Engineer: The target is a YCII-related domain-containing protein from Bacillales, possibly just one domain of it, and the binder is an 84-residue minibinder.

Target sequence: MKFVIHFTTGTAWKQGQPHWKQGLVPHREYVREALAKGILIAGGPFMDHTGGLIILEVDSIEEAQEFAENDPAVIDKKFEAAIYPWEPLEGIFN

Starting binder: PSQEEIEEKVERFLVKLEKETDAFLFSDTVYDMLEFLLERGQYGLILKVAREARKLSKKRAPGYVDELEEIIKDVKQQAAEAAQ

Folding the sequences together gives this model.
Amino acid sequence: MKFVIHFTTGTAWKQGQPHWKQGLVPHREYVREALAKGILIAGGPFMDHTGGLIILEVDSIEEAQEFAENDPAVIDKKFEAAIYPWEPLEGIFN
Amino acid sequence: PSQEEIEEKVERFLVKLEKETDAFLFSDTVYDMLEFLLERGQYGLILKVAREARKLSKKRAPGYVDELEEIIKDVKQQAAEAAQ
């Protein structure tokens, strides 16, 4: 089951600065671990520096919520996460 | 870490980067290296990494070329301001 996690900037985000200056190494490591476990389908930062998006393949919304809550960037309040169950049209995601 | 250790880390990273064919891993690990170097005031090495990443991204990750160009511009300005 697929879930979109939309990351927006949180209270700890340095306004006016690009995503690569926000201290997101632990977050990127966390997302790369998800890729290695086979649960990350796609992801990346938005080029307008307003946040980013990842797409997960997990068994429930509760698993997607738990994943988002344990993200170092969410814990550190650099991001806020909104989670959307997602059914793609027939194509490269299915 | 010593300056020599930082430079060796960058060289090993660039060798790995040249072989990376996954666009996500390519861009994501570049941002990690840039943040590592920024935390240590390593503007010259940031430029080295960003320029090599821009060269490689033209084929591997075309959507990142413009951002890498902006990173290079921003870091040149930061380096000039830090030298004042």

What does the site look like?

Analyst: The target offers a loop spanning P18 to L24, a helix bearing V25, R28, V31, R32 and L35, and nearby L40, G43, P45 and M47. The binder meets these with helices 2 and 4. All structures and outcomes here are computed predictions, not measurements.

Engineer: The first mutant combines Y31E and Y64K. Y31 on helix 2 rests against target H19, W20 and R28, and Y64 on helix 4 against M47. What happens?

Analyst: The pair is expected to hurt. E31 hydrogen-bonds to H19 and forms a salt bridge with R28 but leaves W20, while K64 finds no stable partner. The new polar contacts may not repay the lost aromatic packing.

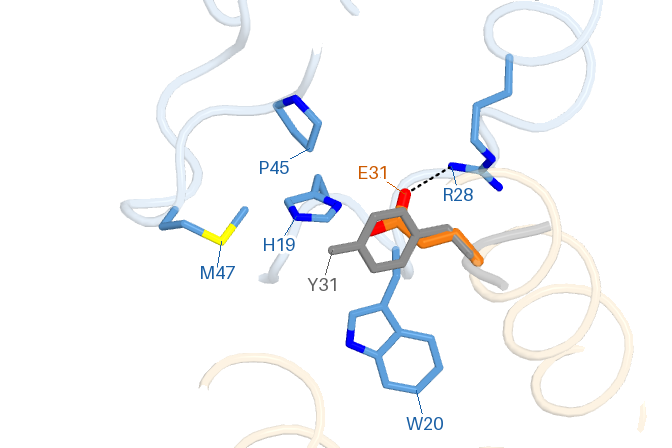
Y31E beside target H19, W20, R28, P45 and M47, with the old side chain gray, the new one orange and target residues blue. In every panel, a dashed line is a polar contact in that particular model; a bond that most other predictions lack is treated as absent in the text.

Engineer: What about D32W? This helix 2 aspartate touches target V25 and pairs with both R28 and R32.

Analyst: That is predicted to be strongly deleterious. Tryptophan keeps V25 and hydrogen-bonds to target E29, but both salt bridges go, probably leaving the arginines short of a countercharge.

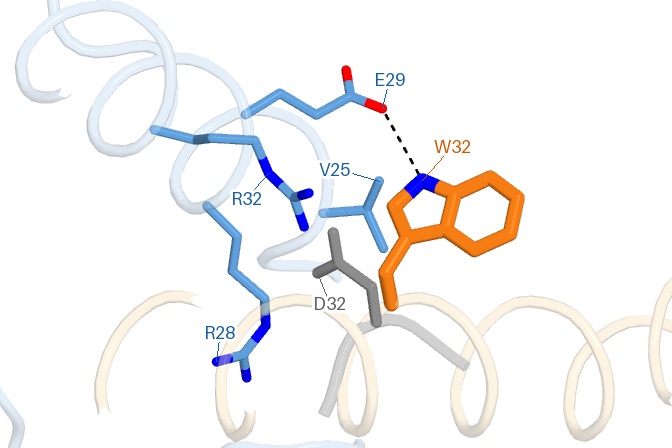
D32W with target V25, R28, E29 and R32.

Engineer: Take F24A with E67D. F24 on helix 2 lies against target V31, L35, L40 and G43. E67 on helix 4 hydrogen-bonds to H19 and touches M47.

Analyst: The prediction is neutral. A24 loses that patch, while D67 keeps the H19 bond and trades M47 for H49. The contacts don't explain why losing so much packing costs so little.

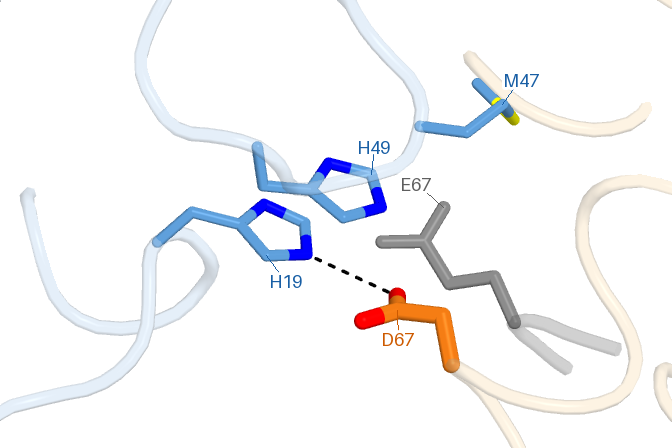
E67D with target H19, M47 and H49.

Engineer: And Y64L alone, replacing the tyrosine against target M47?

Analyst: It is expected to help, and becomes the working design. L64 has no lasting target contact, but binder Y31 gains target P45 and binder D28 packs against target R32. The smaller residue may let helix 2 settle more closely.

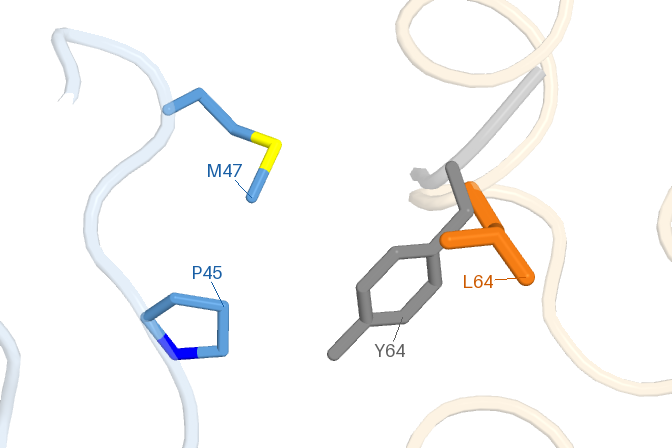
Y64L with target P45 and M47.

Engineer: How about L38F with I71R? L38 on helix 2 contacts target W20 and K21, and I71 on helix 4 also meets W20.

Analyst: Together they are expected to hurt badly, and no reliable binding arrangement emerges. Extra bulk could crowd W20, or arginine could be unwelcome near K21, but the two can't be separated.

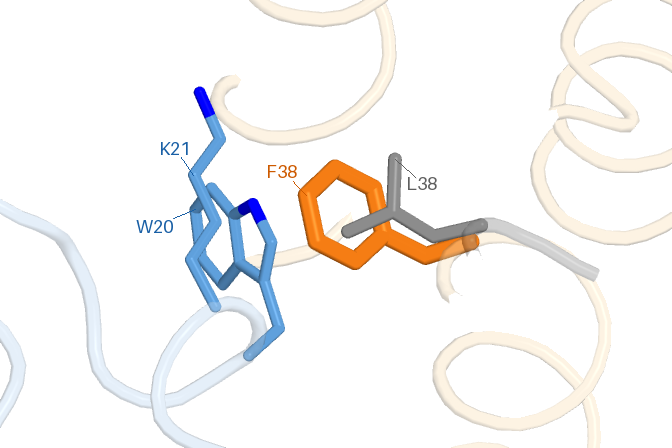
L38F with target W20 and K21.

Engineer: L25 on helix 2 leans on target R32 and L35. What does L25Y do?

Analyst: It is predicted to be neutral, so leucine stays. Tyrosine touches the same two residues, suggesting room for a ring but no reward for one.

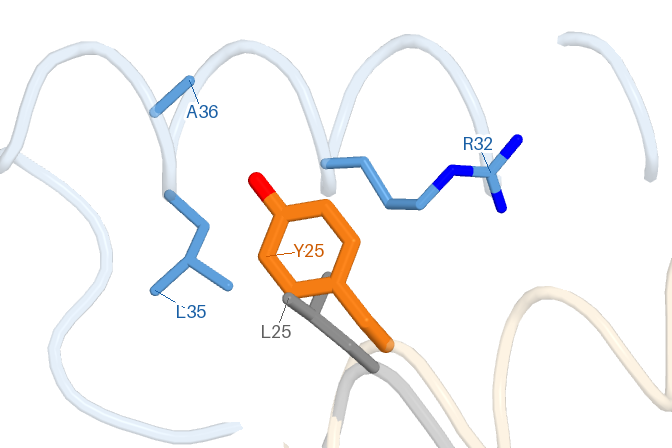
L25Y with target R32, L35 and A36.

Engineer: Consider E35N. This helix 2 glutamate touches target W20, G23 and V25, hydrogen-bonds to the backbone of G23 and L24, and pairs with R28.

Analyst: The replacement is predicted to be severely deleterious, leaving the binder's placement uncertain. Asparagine is shorter and uncharged, so it probably cannot link the loop backbone to the arginine.

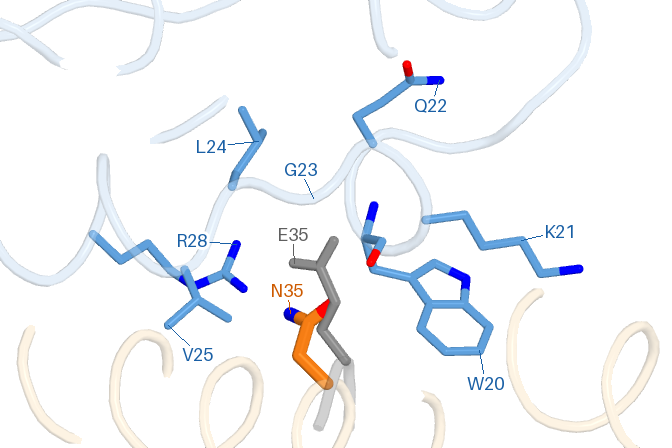
E35N with the target loop from W20 to L24, plus V25 and R28.

Engineer: What if E67D comes with Q78E? E67 contacts target H19 and M47, while Q78 on helix 4 only grazes K21.

Analyst: This mutant is predicted to be beneficial, and both replacements enter the working design. D67 retains the H19 bond and M47 contact, and E78 forms a salt bridge with K21. That added charge pair is a plausible reason, though neither replacement is seen alone.

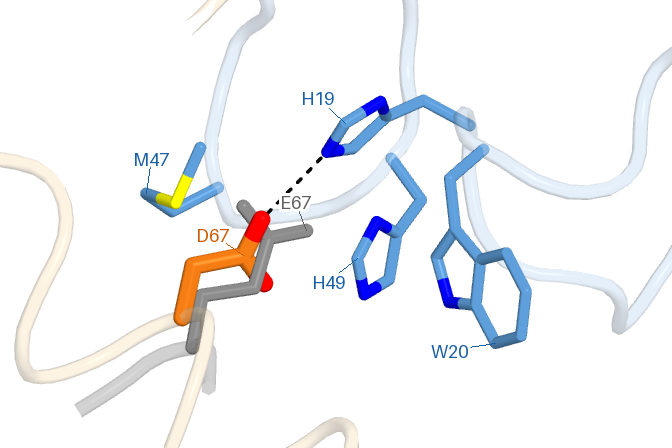
E67D with target H19, W20, M47 and H49.

Engineer: Now F24Y and E78A, changing the ring on the target's V31, L35, L40 and G43 patch and the new partner of K21.

Analyst: They are expected to hurt a great deal. Y24 holds only L35, A78 loses the salt bridge, and binder D67 leaves M47. A hydroxyl may suit that nonpolar patch poorly, but the lost charge could matter too.

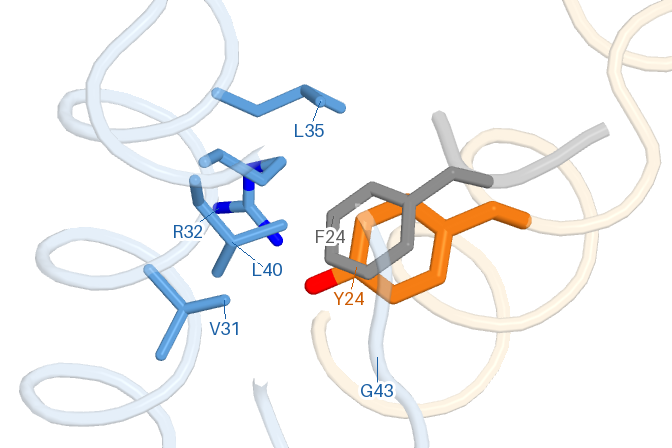
F24Y with target V31, R32, L35, L40 and G43.

Engineer: D28 on helix 2 packs against target R28 and R32, with a salt bridge to the latter. How does D28Q fare?

Analyst: It is predicted to be deleterious. Glutamine keeps only R28, and binder T29 also loses R32. It seems to give up the charge pair without enough packing in return.

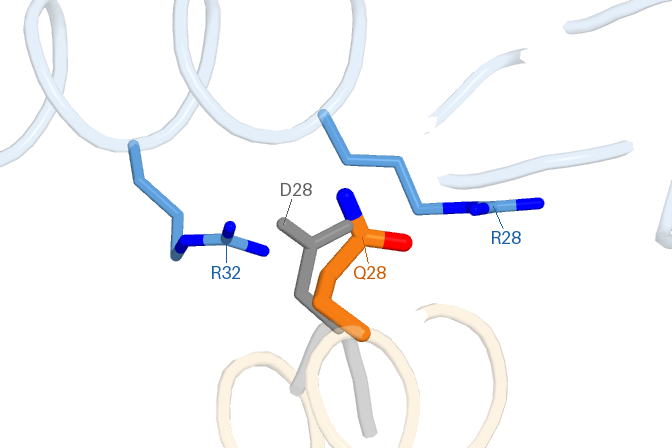
D28Q with target R28 and R32.

Engineer: What about E35V with E70D? E35 links the target loop to R28, and E70 on helix 4 just brushes target H49.

Analyst: Expect this to hurt considerably. V35 touches only V25, D70 has no steady partner, and binder D74 loses its salt bridge to K21. Valine's inability to make the glutamate's polar contacts is the likelier cause, in line with E35N.

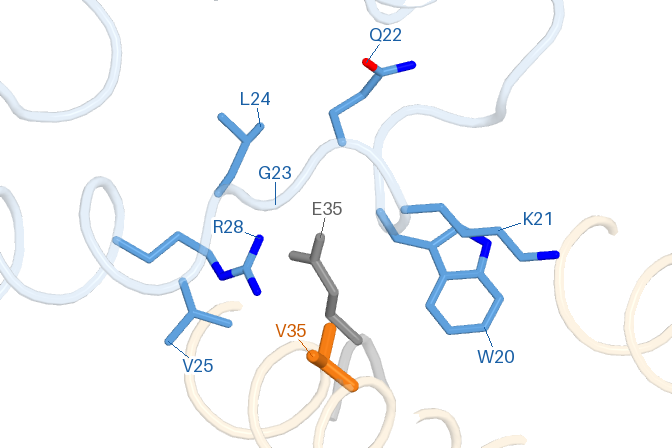
E35V with the target loop from W20 to L24, plus V25 and R28.

Engineer: Then Y31S with E78D. Binder Y31 now lies against target H19, R28 and P45, and E78 pairs with K21.

Analyst: The combination is predicted to be highly deleterious. D78 preserves the salt bridge, but S31 reaches only R28, and binder F24 and L25 shed some packing. That points toward the missing ring, without isolating it.

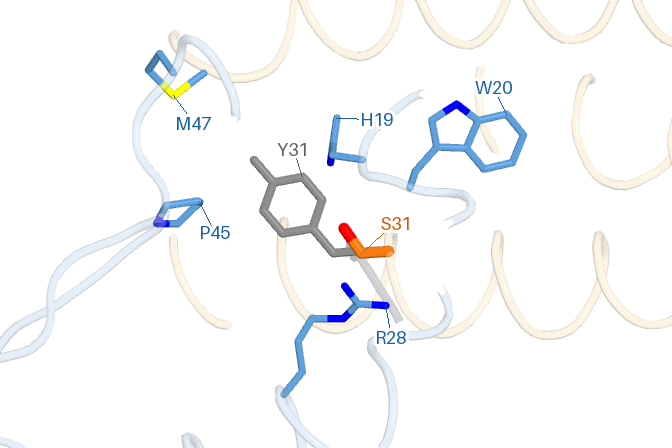
Y31S with target H19, W20, R28, P45 and M47.

Engineer: And L25A with L38K? The first leucine contacts target R32 and L35, the second W20 and K21.

Analyst: These are expected to hurt sharply, with no dependable model of the complex. Alanine removes nonpolar surface and lysine puts a positive charge near K21, so either could be responsible.

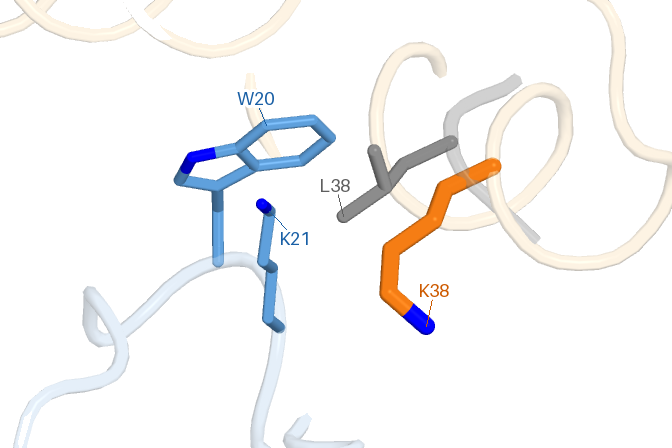
L38K with target W20 and K21.

Engineer: What does D28Y do in place of the aspartate that touches target R28 and pairs with R32?

Analyst: Here the replacement is expected to help, and it joins the working design. The salt bridge goes, but Y28 packs against target R28 and V31. Unlike glutamine, the ring apparently covers enough nonpolar surface to outweigh that loss.

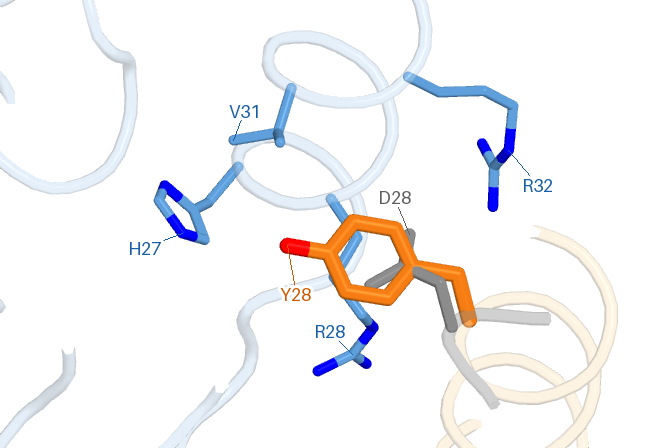
D28Y with target H27, R28, V31 and R32.

Engineer: Suppose Y28F comes with L34M. Y28 sits on target R28 and V31, and L34 on helix 2 touches W20.

Analyst: The mutant is predicted to be deleterious. Both new residues keep the same partners, so the contacts offer no explanation.

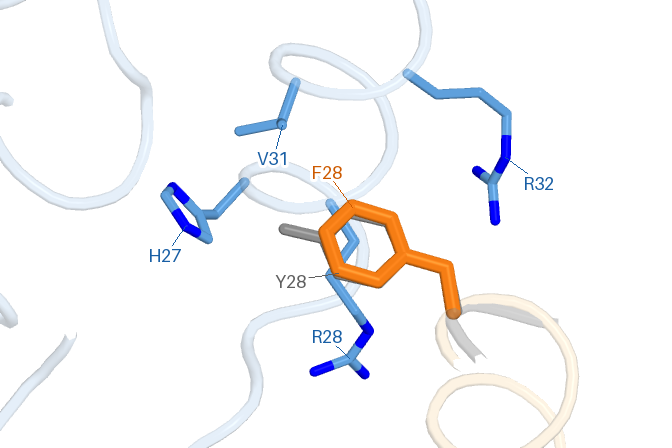
Y28F with target H27, R28, V31 and R32.

Engineer: And I71M, at the isoleucine against target W20?

Analyst: It is expected to hurt. M71 still meets W20, and binder D67 and E70 now do too, but L34 leaves it and E35 loses its bond to the target's G23 backbone. The flexible methionine may seat the loop differently.

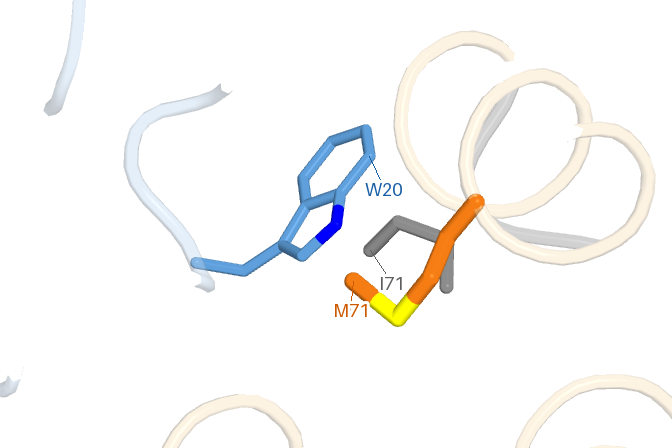
I71M with target W20.

Engineer: How about F24N with D74P? F24 covers the target patch around V31 and L35, and D74 on helix 4 pairs with K21.

Analyst: That is predicted to be very deleterious, and where the binder sits becomes unclear. Asparagine brings polarity to a greasy patch, while proline removes a charge and may distort the helix. Both could contribute.

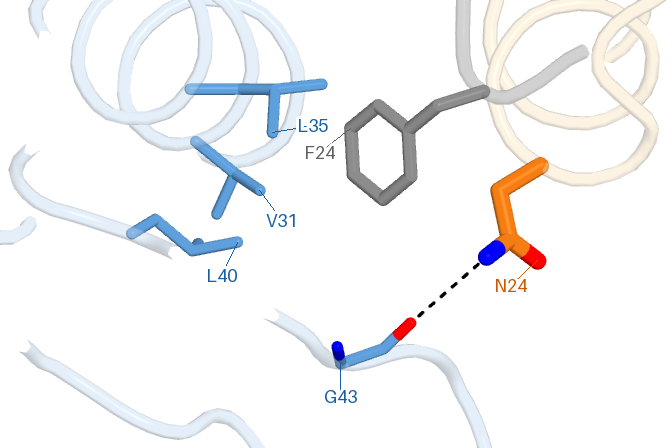
F24N with target V31, L35, L40 and G43.

Engineer: Take F24Y with D32E. F24 occupies that same patch, and D32 touches target V25 while pairing with R28 and R32.

Analyst: The pair is expected to hurt greatly. Y24 again keeps only L35. E32 retains R32 but loses R28 and approaches the like charge of target E29. The hydroxyl and the longer acid may each fit poorly.

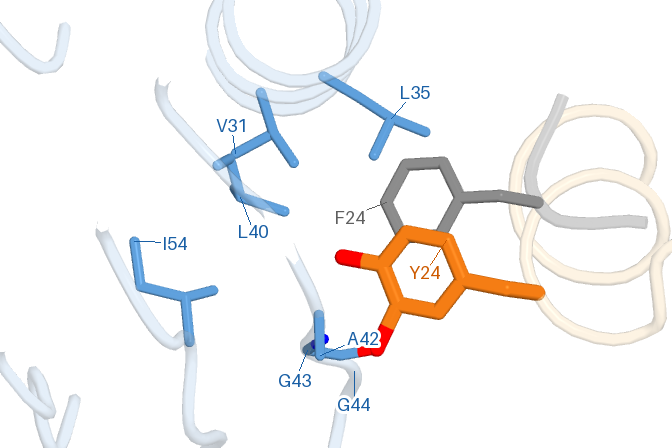
F24Y with target V31, L35, L40, A42, G43, G44 and I54.

Engineer: Which design comes out best overall?

Analyst: The one carrying D28Y, Y64L, E67D and Q78E. It is predicted to be far better than the start, with a confidently modelled interface.

Final binder: PSQEEIEEKVERFLVKLEKETDAFLFSYTVYDMLEFLLERGQYGLILKVAREARKLSKKRAPGLVDDLEEIIKDVKQEAAEAAQ

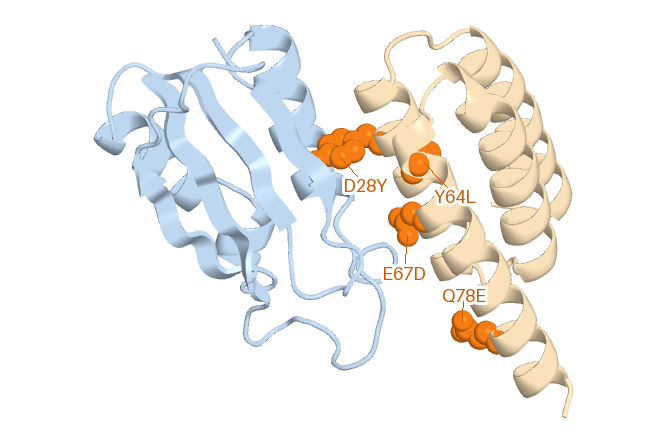
The final complex, with the target pale blue, the binder pale orange and the side chains changed from the start as orange spheres.

Engineer: So what does this target want from a binder?

Analyst: The predictions favor acids at its basic residues: binder E35 linking the loop backbone to R28, D32 between R28 and R32, and D74 and E78 at K21, with D67 also bonding to H19. They favor tyrosines at binder positions 28 and 31, leucine over tyrosine at 64, and the aliphatic L34, L38, I71 and V75 around target W20. Binder F24 and L25 cover the patch around target L35, although mutants with alanine at 24 or tyrosine at 25 are predicted to be neutral.

The clearest things to avoid are losing the acid at binder position 32 or 35, glutamine at 28 and methionine at 71. Polar groups at 24, losing the ring at 31 and positive charges near target W20 and K21 also look unfavorable, though that evidence comes only from paired replacements.